Biochemist: The target is a PAS sensor domain-containing protein from Streptomyces.

Target sequence: MMTTDIDFTAFFDATPSPYLMLDTDMVIRYVNTAYLLTTGRARDQLIGKYFFDALPKNPGTLDDAQENVKALLLRVLDTGEPDTLVLQRYDLPDLHEPGRFEERWWSEIHTPVPGLDGEVRLIVQRSEDVTAFIHSRR

Starting minibinder sequence: MSLEELVRKKLSEALKNNPTISESEMNKIAEEATEEFYKENGLDESDEEAMVRTYLKAKKILRRLLKEYRKERRKQ

Backbone model:
């Protein structure tokens, strides 16, 4: 072998942007360190779990957050094309007060990744926390 | 000015005061550039999705410019 291959796991983890990868059943297969830091979740709370079980709804809200994300994921699977939620509220559990949720706003891009057979095998989610920007405007 | 010109201007000003740019400072630069871009061009600041798109574009520009800045310093 004339070249050293880059470890894709190390590359994925090196990027400062929060990334997560879902399989076609919306089960979390991979997350990078930036995603863990931004969400405050441990890796074993995410990997191998259905996305909406790992990141449950804030029971104190009546929003459509989970429905909007699920509909976007279904569109990506159906079309094989990237899709975007430019601005989506999705609250996260407060790290310091169990049972309490923090208001969070996200901009998400979901990109399908085909396997060798050309079928979609994974969906890559890039999530940017825009909460501070949204709050600065209000 | 274009969004890139505004980001470049504000980054230059920040680097004069502090050559180390934190994630928080990058976010602040992107916020200010976005707000100024909207005001200078008479754009609708109540359109939150458009503002978010511009803000994220500003952050992408900023990260590229910081990479270029660090590369130029290594050549000196």
């Amino acid at each position: 072998m004339m070249t050293t291959d880059i470890d894709f796991t190390a590359f994925f983890d090196a990027t400062p942007s929060p990334y997560l990868m879902l399989d076609t059943d919306m089960v979390i297969r991979y997350v990078n360190t930036a995603y863990l830091l931004t969400t405050g979740r441990a890796r074993d709370q995410l990997i191998g779990k259905y996305f909406f079980d790992a990141l449950p709804k804030n029971p104190g809200t009546l929003d459509d957050a989970q429905e909007n994300v699920k509909a976007l994921l279904l569109r990506v699977l159906d079309t094989g094309e990237p899709d975007t939620l430019v601005l989506q509220r999705y609250d996260l559990p407060d790290l310091h007060e169990p049972g309490r949720f923090e208001e969070r706003w996200w901009s998400e891009i979901h990109t399908p990744v085909p396997g060798l057979d050309g079928e979609v095998r994974l969906i890559v989610q890039r999530s940017e926390d825009v909460t501070a920007f949204i709050h600065s405007r209000r | 000015m274009s969004l890139e010109e505004l980001v470049r201007k504000k980054l230059s000003e920040a680097l004069k005061n502090n050559p180390t740019i934190s994630e928080s400072e990058m976010n602040k630069i992107a916020e200010e550039a976005t707000e100024e871009f909207y005001k200078e061009n008479g754009l609708d600041e109540s359109d939150e999705e458009a503002m978010v798109r511009t803000y994220l574009k500003a952050k992408k520009i900023l990260r590229r410019l910081l990479k270029e800045y660090r590369k130029e310093r290594r050549k000196q």

Structural biologist: All the structures and binding outcomes here are computed, not measured.

Biochemist: Does the binder's Y55→F variant bind the target more tightly than the starting sequence?

Structural biologist: No, predicted binding is essentially unchanged. On the binder's third helix, either ring lies against the target's V130 and F133, suggesting that the tyrosine hydroxyl adds little. The starting design remains the parent sequence.

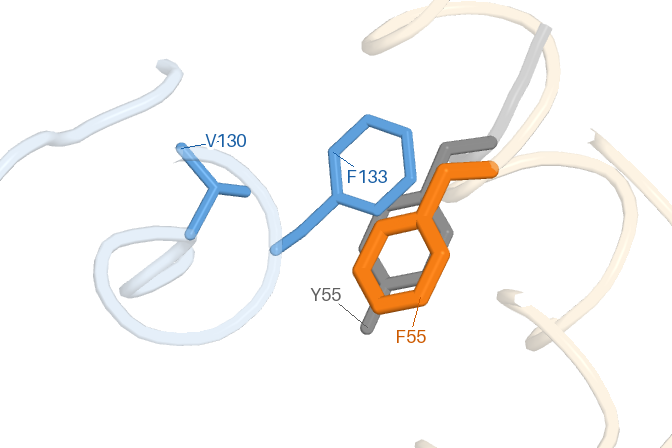
Y55→F beside target V130 and F133, with the old side chain in gray, the new one in orange and target residues in blue. Throughout, dashed lines are the polar contacts of just the one model drawn; some don't hold up in repeat predictions, and the text doesn't count them.

Biochemist: What's the binding verdict on E45→K?

Structural biologist: Indifferent: no real change is predicted. This binder loop residue loses its salt bridge to target R137 but keeps a backbone hydrogen bond to it, which may be why the charge reversal is tolerated. E45 stays.

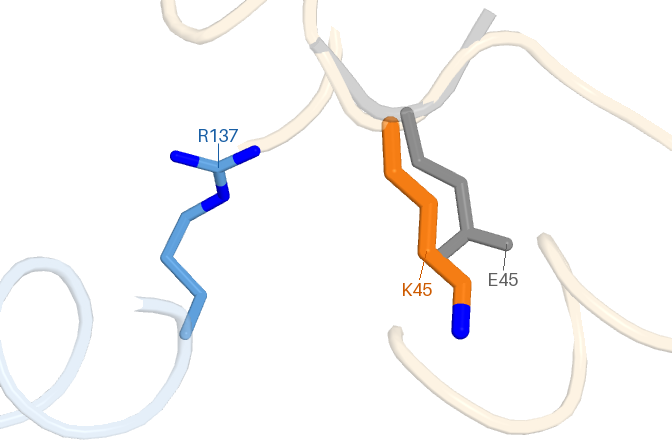
E45→K beside target R137.

Biochemist: Do F37→Y, L56→V and K67→Q together make the binder less effective?

Structural biologist: No, it is predicted to be far more effective. Position 37, on the second helix, has no steady target contact with either ring. On the third helix, the smaller V56 touches target E128 as leucine does, while Q67 hydrogen-bonds to the backbone of target A14 and rests on P16, where lysine makes no lasting contact.

Elsewhere, binder N27, K59 and R63 settle against target A132, E128 and P16 respectively, although binder E35 loses its salt bridge to target R137. This variant alone cannot divide the credit, and all three changes enter the parent sequence.

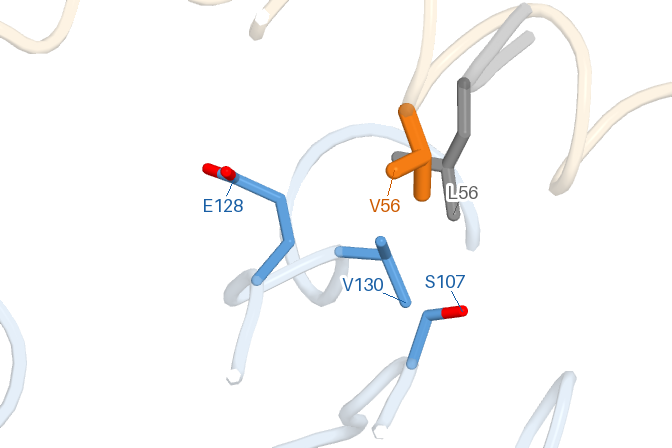
L56→V among target S107, E128 and V130.

Biochemist: Is combining M51→L, K59→R and Q67→R a help, a hindrance, or neither?

Structural biologist: A predicted hindrance. Along the binder's third helix, L51 keeps methionine's contacts with target F133 and R137, and R59 keeps lysine's salt bridge to target E128. R67, however, gives up glutamine's hold on target A14 and P16. That loss is a plausible cause, though it is not isolated. The parent sequence stands.

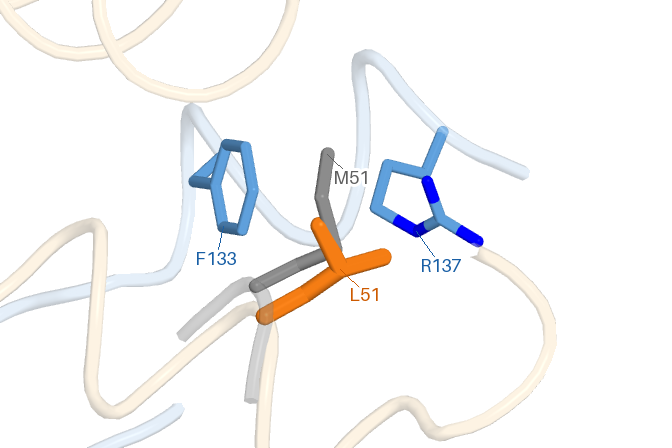
M51→L beside target F133 and R137.

Biochemist: Does the K60→A variant bind more tightly than the parent sequence?

Structural biologist: Yes, it is predicted to bind more tightly. K60, on the third helix, puts a positive charge near the target's positive R126, whereas alanine only grazes target S17. The gain probably comes from relieving repulsion. A60 is carried forward.

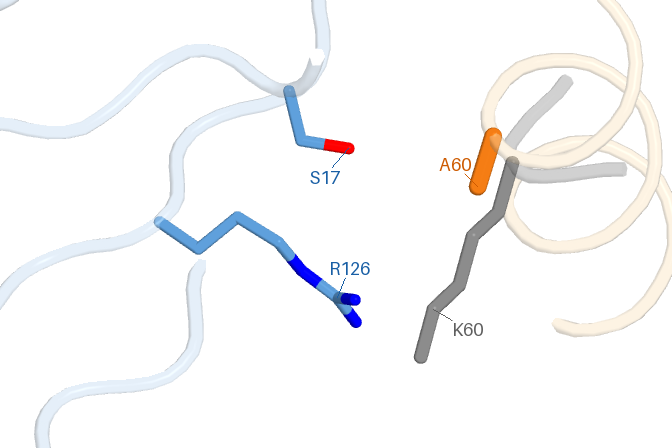
K60→A near target S17 and R126.

Biochemist: What's the verdict on V56→L?

Structural biologist: Unfavorable: much weaker predicted binding. Both side chains touch target E128, but restoring leucine costs the packing of binder N27 against target A132, K59 against E128, and R63 against P18. The larger side chain may keep the binder from seating closely. This reversal suggests that valine contributes to the earlier combined gain, and V56 stays.

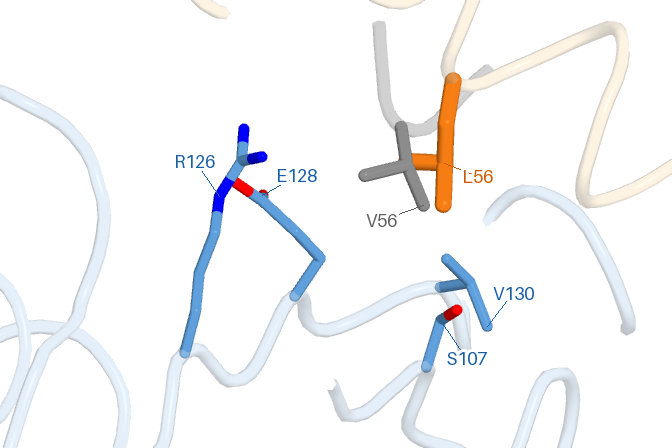
V56→L among target S107, R126, E128 and V130.

Biochemist: Do E49→S, V52→L and R63→K render the binder less effective?

Structural biologist: Yes, far less effective in the prediction. All three lie on the third helix. S49 retains little of glutamate's contact with target V86, while L52 adds target L87 to valine's contacts with V86, V130 and F133. K63 keeps target P16 and the salt bridge to E128, but loses arginine's contact with P18 and hydrogen bond to T38.

Binder E31 also parts from target F133, and binder E48 from target L87 and R138. Crowding at 52 or shorter reach at 63 could be responsible. None of these changes is kept.

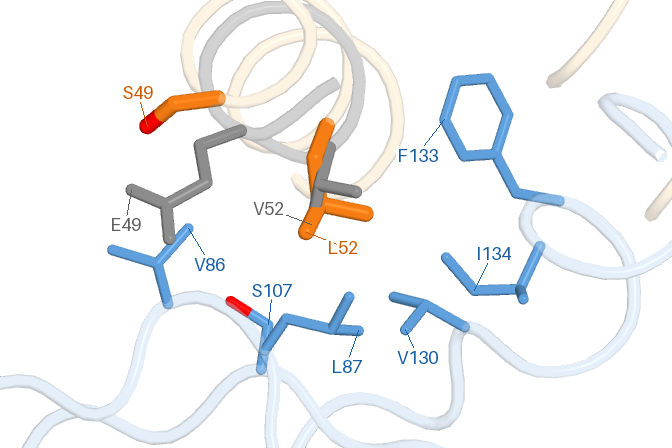
V52→L and E49→S with target residues including V86, L87, V130 and F133.

Biochemist: Would you call Y55→M a help, a hindrance, or neither?

Structural biologist: A large hindrance to predicted binding. Methionine still meets target V130 and F133, so the contacts alone don't explain it. Since phenylalanine is tolerated here, I infer that this hydrophobic patch prefers a flat aromatic ring to a flexible chain. Y55 stays.

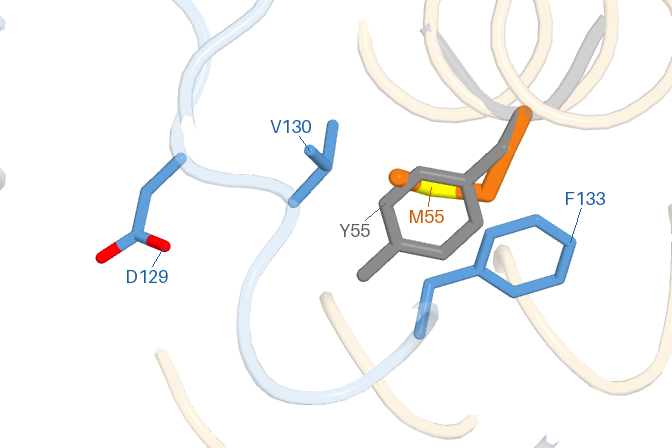
Y55→M beside target D129, V130 and F133.

Biochemist: Does the variant with E48→L, V52→A and Y55→G bind more tightly?

Structural biologist: No, predicted binding is far weaker. The binder cannot be placed reliably on the target, so its new contacts are unknown. In the parent sequence, E48 on the third helix touches target L87 and pairs with R138, while binder V52 and Y55 cover target V130 and F133. Removing that charge and so much hydrophobic surface may undo the interface, and glycine can also destabilize a helix. The parent sequence is retained.

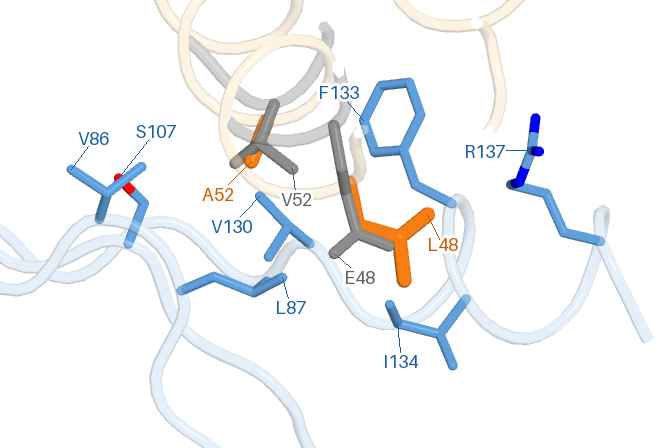
V52→A and E48→L with target residues including V86, L87, V130 and F133.

Biochemist: What's the binding verdict on E48→I, R63→Y and Q67→A?

Structural biologist: Unfavorable: binding is computed to be weaker. I48 keeps target L87 and adds I134, but cannot form the salt bridge to R138. Y63 keeps target P16 while losing P18, T38 and E128, and A67 lets go of target A14 and P16. Binder E35 regains its salt bridge to target R137, apparently too little to offset the lost polar contacts. These changes are dropped.

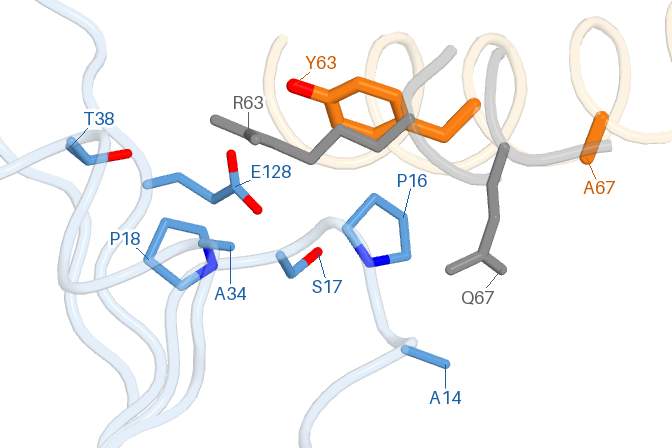
R63→Y and Q67→A with target residues including A14, P16, P18, T38 and E128.

Biochemist: Does M51→W make the binder less effective?

Structural biologist: Yes, less effective as modelled. Tryptophan touches target F133 and R137 just as methionine does, so the contacts offer no clear reason. Its bulky, rigid rings may fit poorly here. M51 stays.

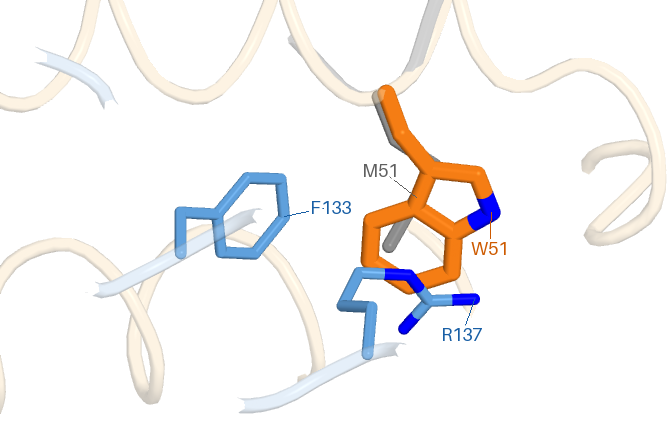
M51→W beside target F133 and R137.

Biochemist: And E31→I: a help, a hindrance, or neither?

Structural biologist: A help, by the prediction. On the second helix, glutamate touches target F133 and hydrogen-bonds to S136. Isoleucine trades that bond for packing across A132, F133 and S136, and a branched hydrocarbon probably suits this largely nonpolar patch better. Binder E35 and E45 also gain salt bridges to target R137. I31 joins the parent sequence.

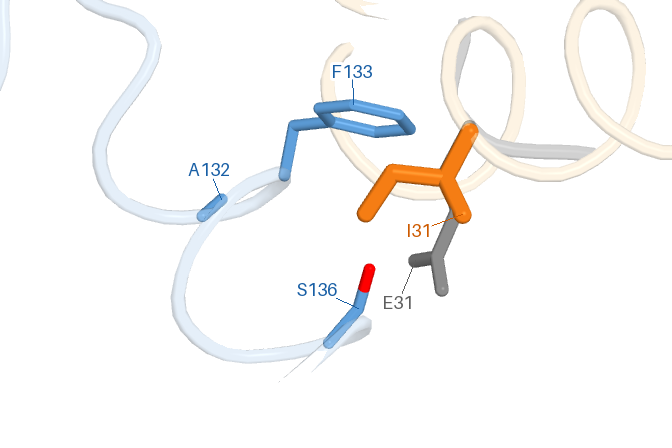
E31→I beside target A132, F133 and S136.

Biochemist: With E48→D, R53→E and R63→Y, is binding tighter?

Structural biologist: No, it is expected to be weaker. The shorter D48 leaves target L87 and R138 to pair with R137. Position 53, on the third helix, touches target V86 with either charge, while Y63 keeps target P16 but loses P18 and the E128 salt bridge.

Binder E35 and E45 also lose their bridges to R137, and binder Q67 its hydrogen bond to target A14. Both variants containing Y63 fare worse, but neither isolates it. The parent sequence stands.

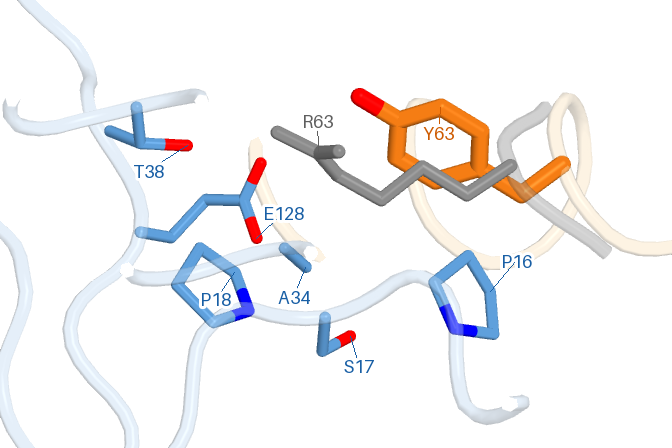
R63→Y with target residues including P16, P18 and E128.

Biochemist: What's the verdict on E45→Y, Y55→M and A60→L?

Structural biologist: Unfavorable: weaker modelled binding. Y45 keeps the backbone hydrogen bond to target R137 without the salt bridge, M55 holds target F133 but loses V130, and L60 reaches target R126 where alanine only brushes S17. Binder E35 and M51 also lose their contacts with R137. Y55→M is a likely contributor, given its effect alone. Nothing is carried forward.

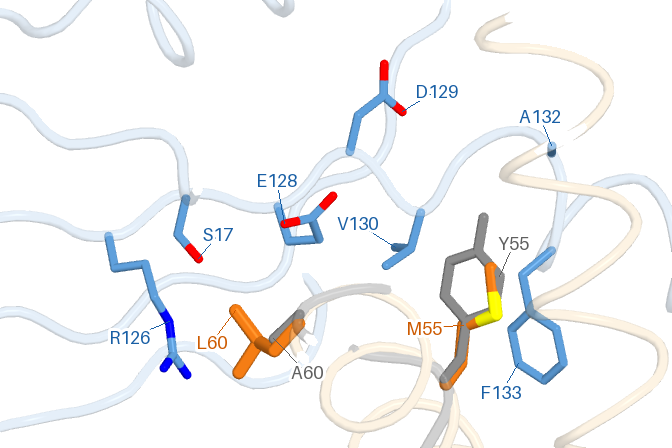
Y55→M and A60→L with target residues including S17, R126, V130 and F133.

Biochemist: Does M51→G render the binder less effective?

Structural biologist: No, it is predicted to be about equally effective. Glycine loses target R137 and scarcely reaches F133. Meanwhile, binder E48 picks up target I134, and binder E45 loses its salt bridge to R137. Methionine's packing therefore seems dispensable, and excess bulk looks like the greater risk here. With no clear gain, M51 stays.

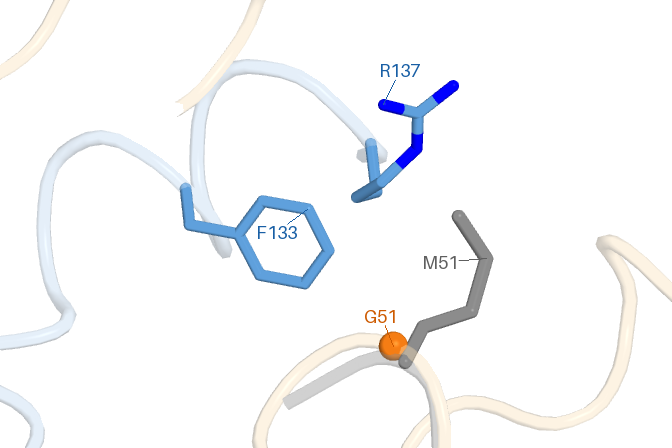
M51→G beside target F133 and R137.

Biochemist: Is E45→Q a help, a hindrance, or neither?

Structural biologist: Neither, really, in the prediction. Like lysine, glutamine gives up the salt bridge to target R137 and preserves the backbone hydrogen bond. The charge at this loop position appears to matter little, and the parent sequence keeps E45.

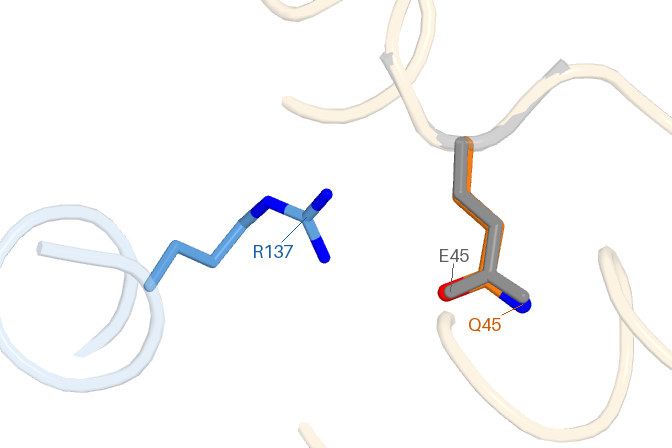
E45→Q beside target R137.

Biochemist: Does the R63→E variant bind more tightly?

Structural biologist: No, predicted binding is weaker. Glutamate still touches target P16 but loses P18 and the salt bridge to E128, which it may now repel. Binder K59 and Q67 also lose their hydrogen bonds to the target backbone at D129 and A14, so arginine may help hold this stretch of helix in place. R63 stays.

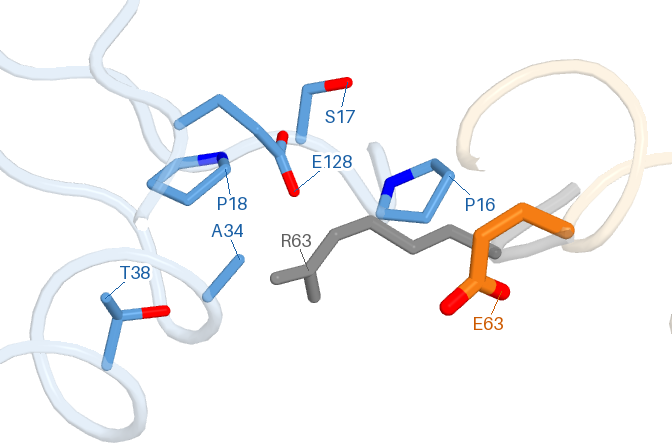
R63→E with target residues including P16, P18 and E128.

Biochemist: What's the binding verdict on E49→V?

Structural biologist: Indifferent: no real change in computed binding. Either side chain rests against target V86. Binder E48 loses its salt bridge to target R138 at no evident net cost, suggesting that this pairing is not essential. E49 stays.

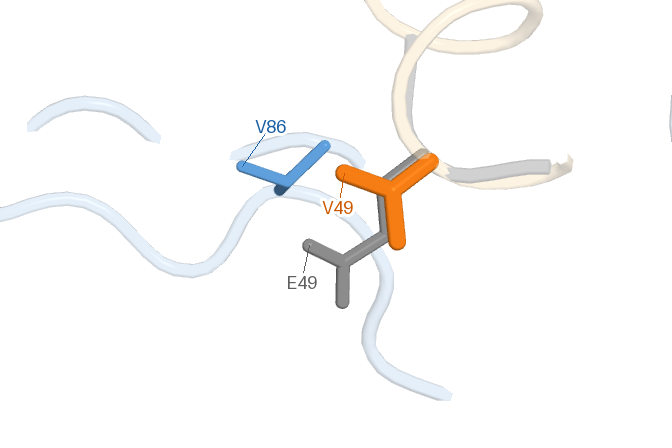
E49→V beside target V86.

Biochemist: Which design comes out best overall?

Structural biologist: The one carrying E31→I, F37→Y, L56→V, K60→A and K67→Q. It is predicted to bind far better than the starting design, and its interface is modelled with confidence.

Final sequence: MSLEELVRKKLSEALKNNPTISESEMNKIAIEATEEYYKENGLDESDEEAMVRTYVKAKAILRRLLQEYRKERRKQ

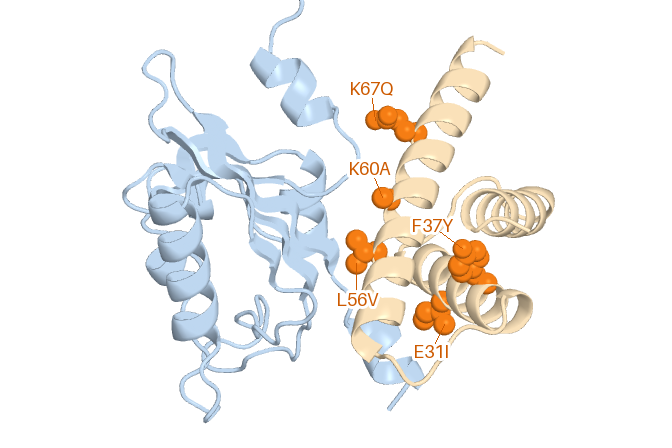
The whole final complex, with the target in pale blue, the binder in pale orange and side chains that differ from the start as orange spheres.

Biochemist: So what does this target want from a binder?

Structural biologist: The predictions favor a closely fitted hydrophobic core around target V130 and F133, with isoleucine at binder position 31 and an aromatic ring at 55. Binder V52 sits in that core too and reaches target V86 and L87, although it is never changed alone. At 56, compact valine is strongly preferred to leucine.

Beside the core, they favor matching the target's charges, with arginine at binder position 63 to pair with target E128, and a small, neutral residue at 60 near target R126. Binder K59 also pairs with E128, and Q67 bonds to the backbone of target A14, but their separate contributions are unresolved.

Binder positions 45 and 49 appear forgiving, and 51 can do without its side chain. The predictions argue against tryptophan at 51, methionine at 55, leucine at 56, lysine at 60, glutamate at 63, and stripping down the core at several positions at once.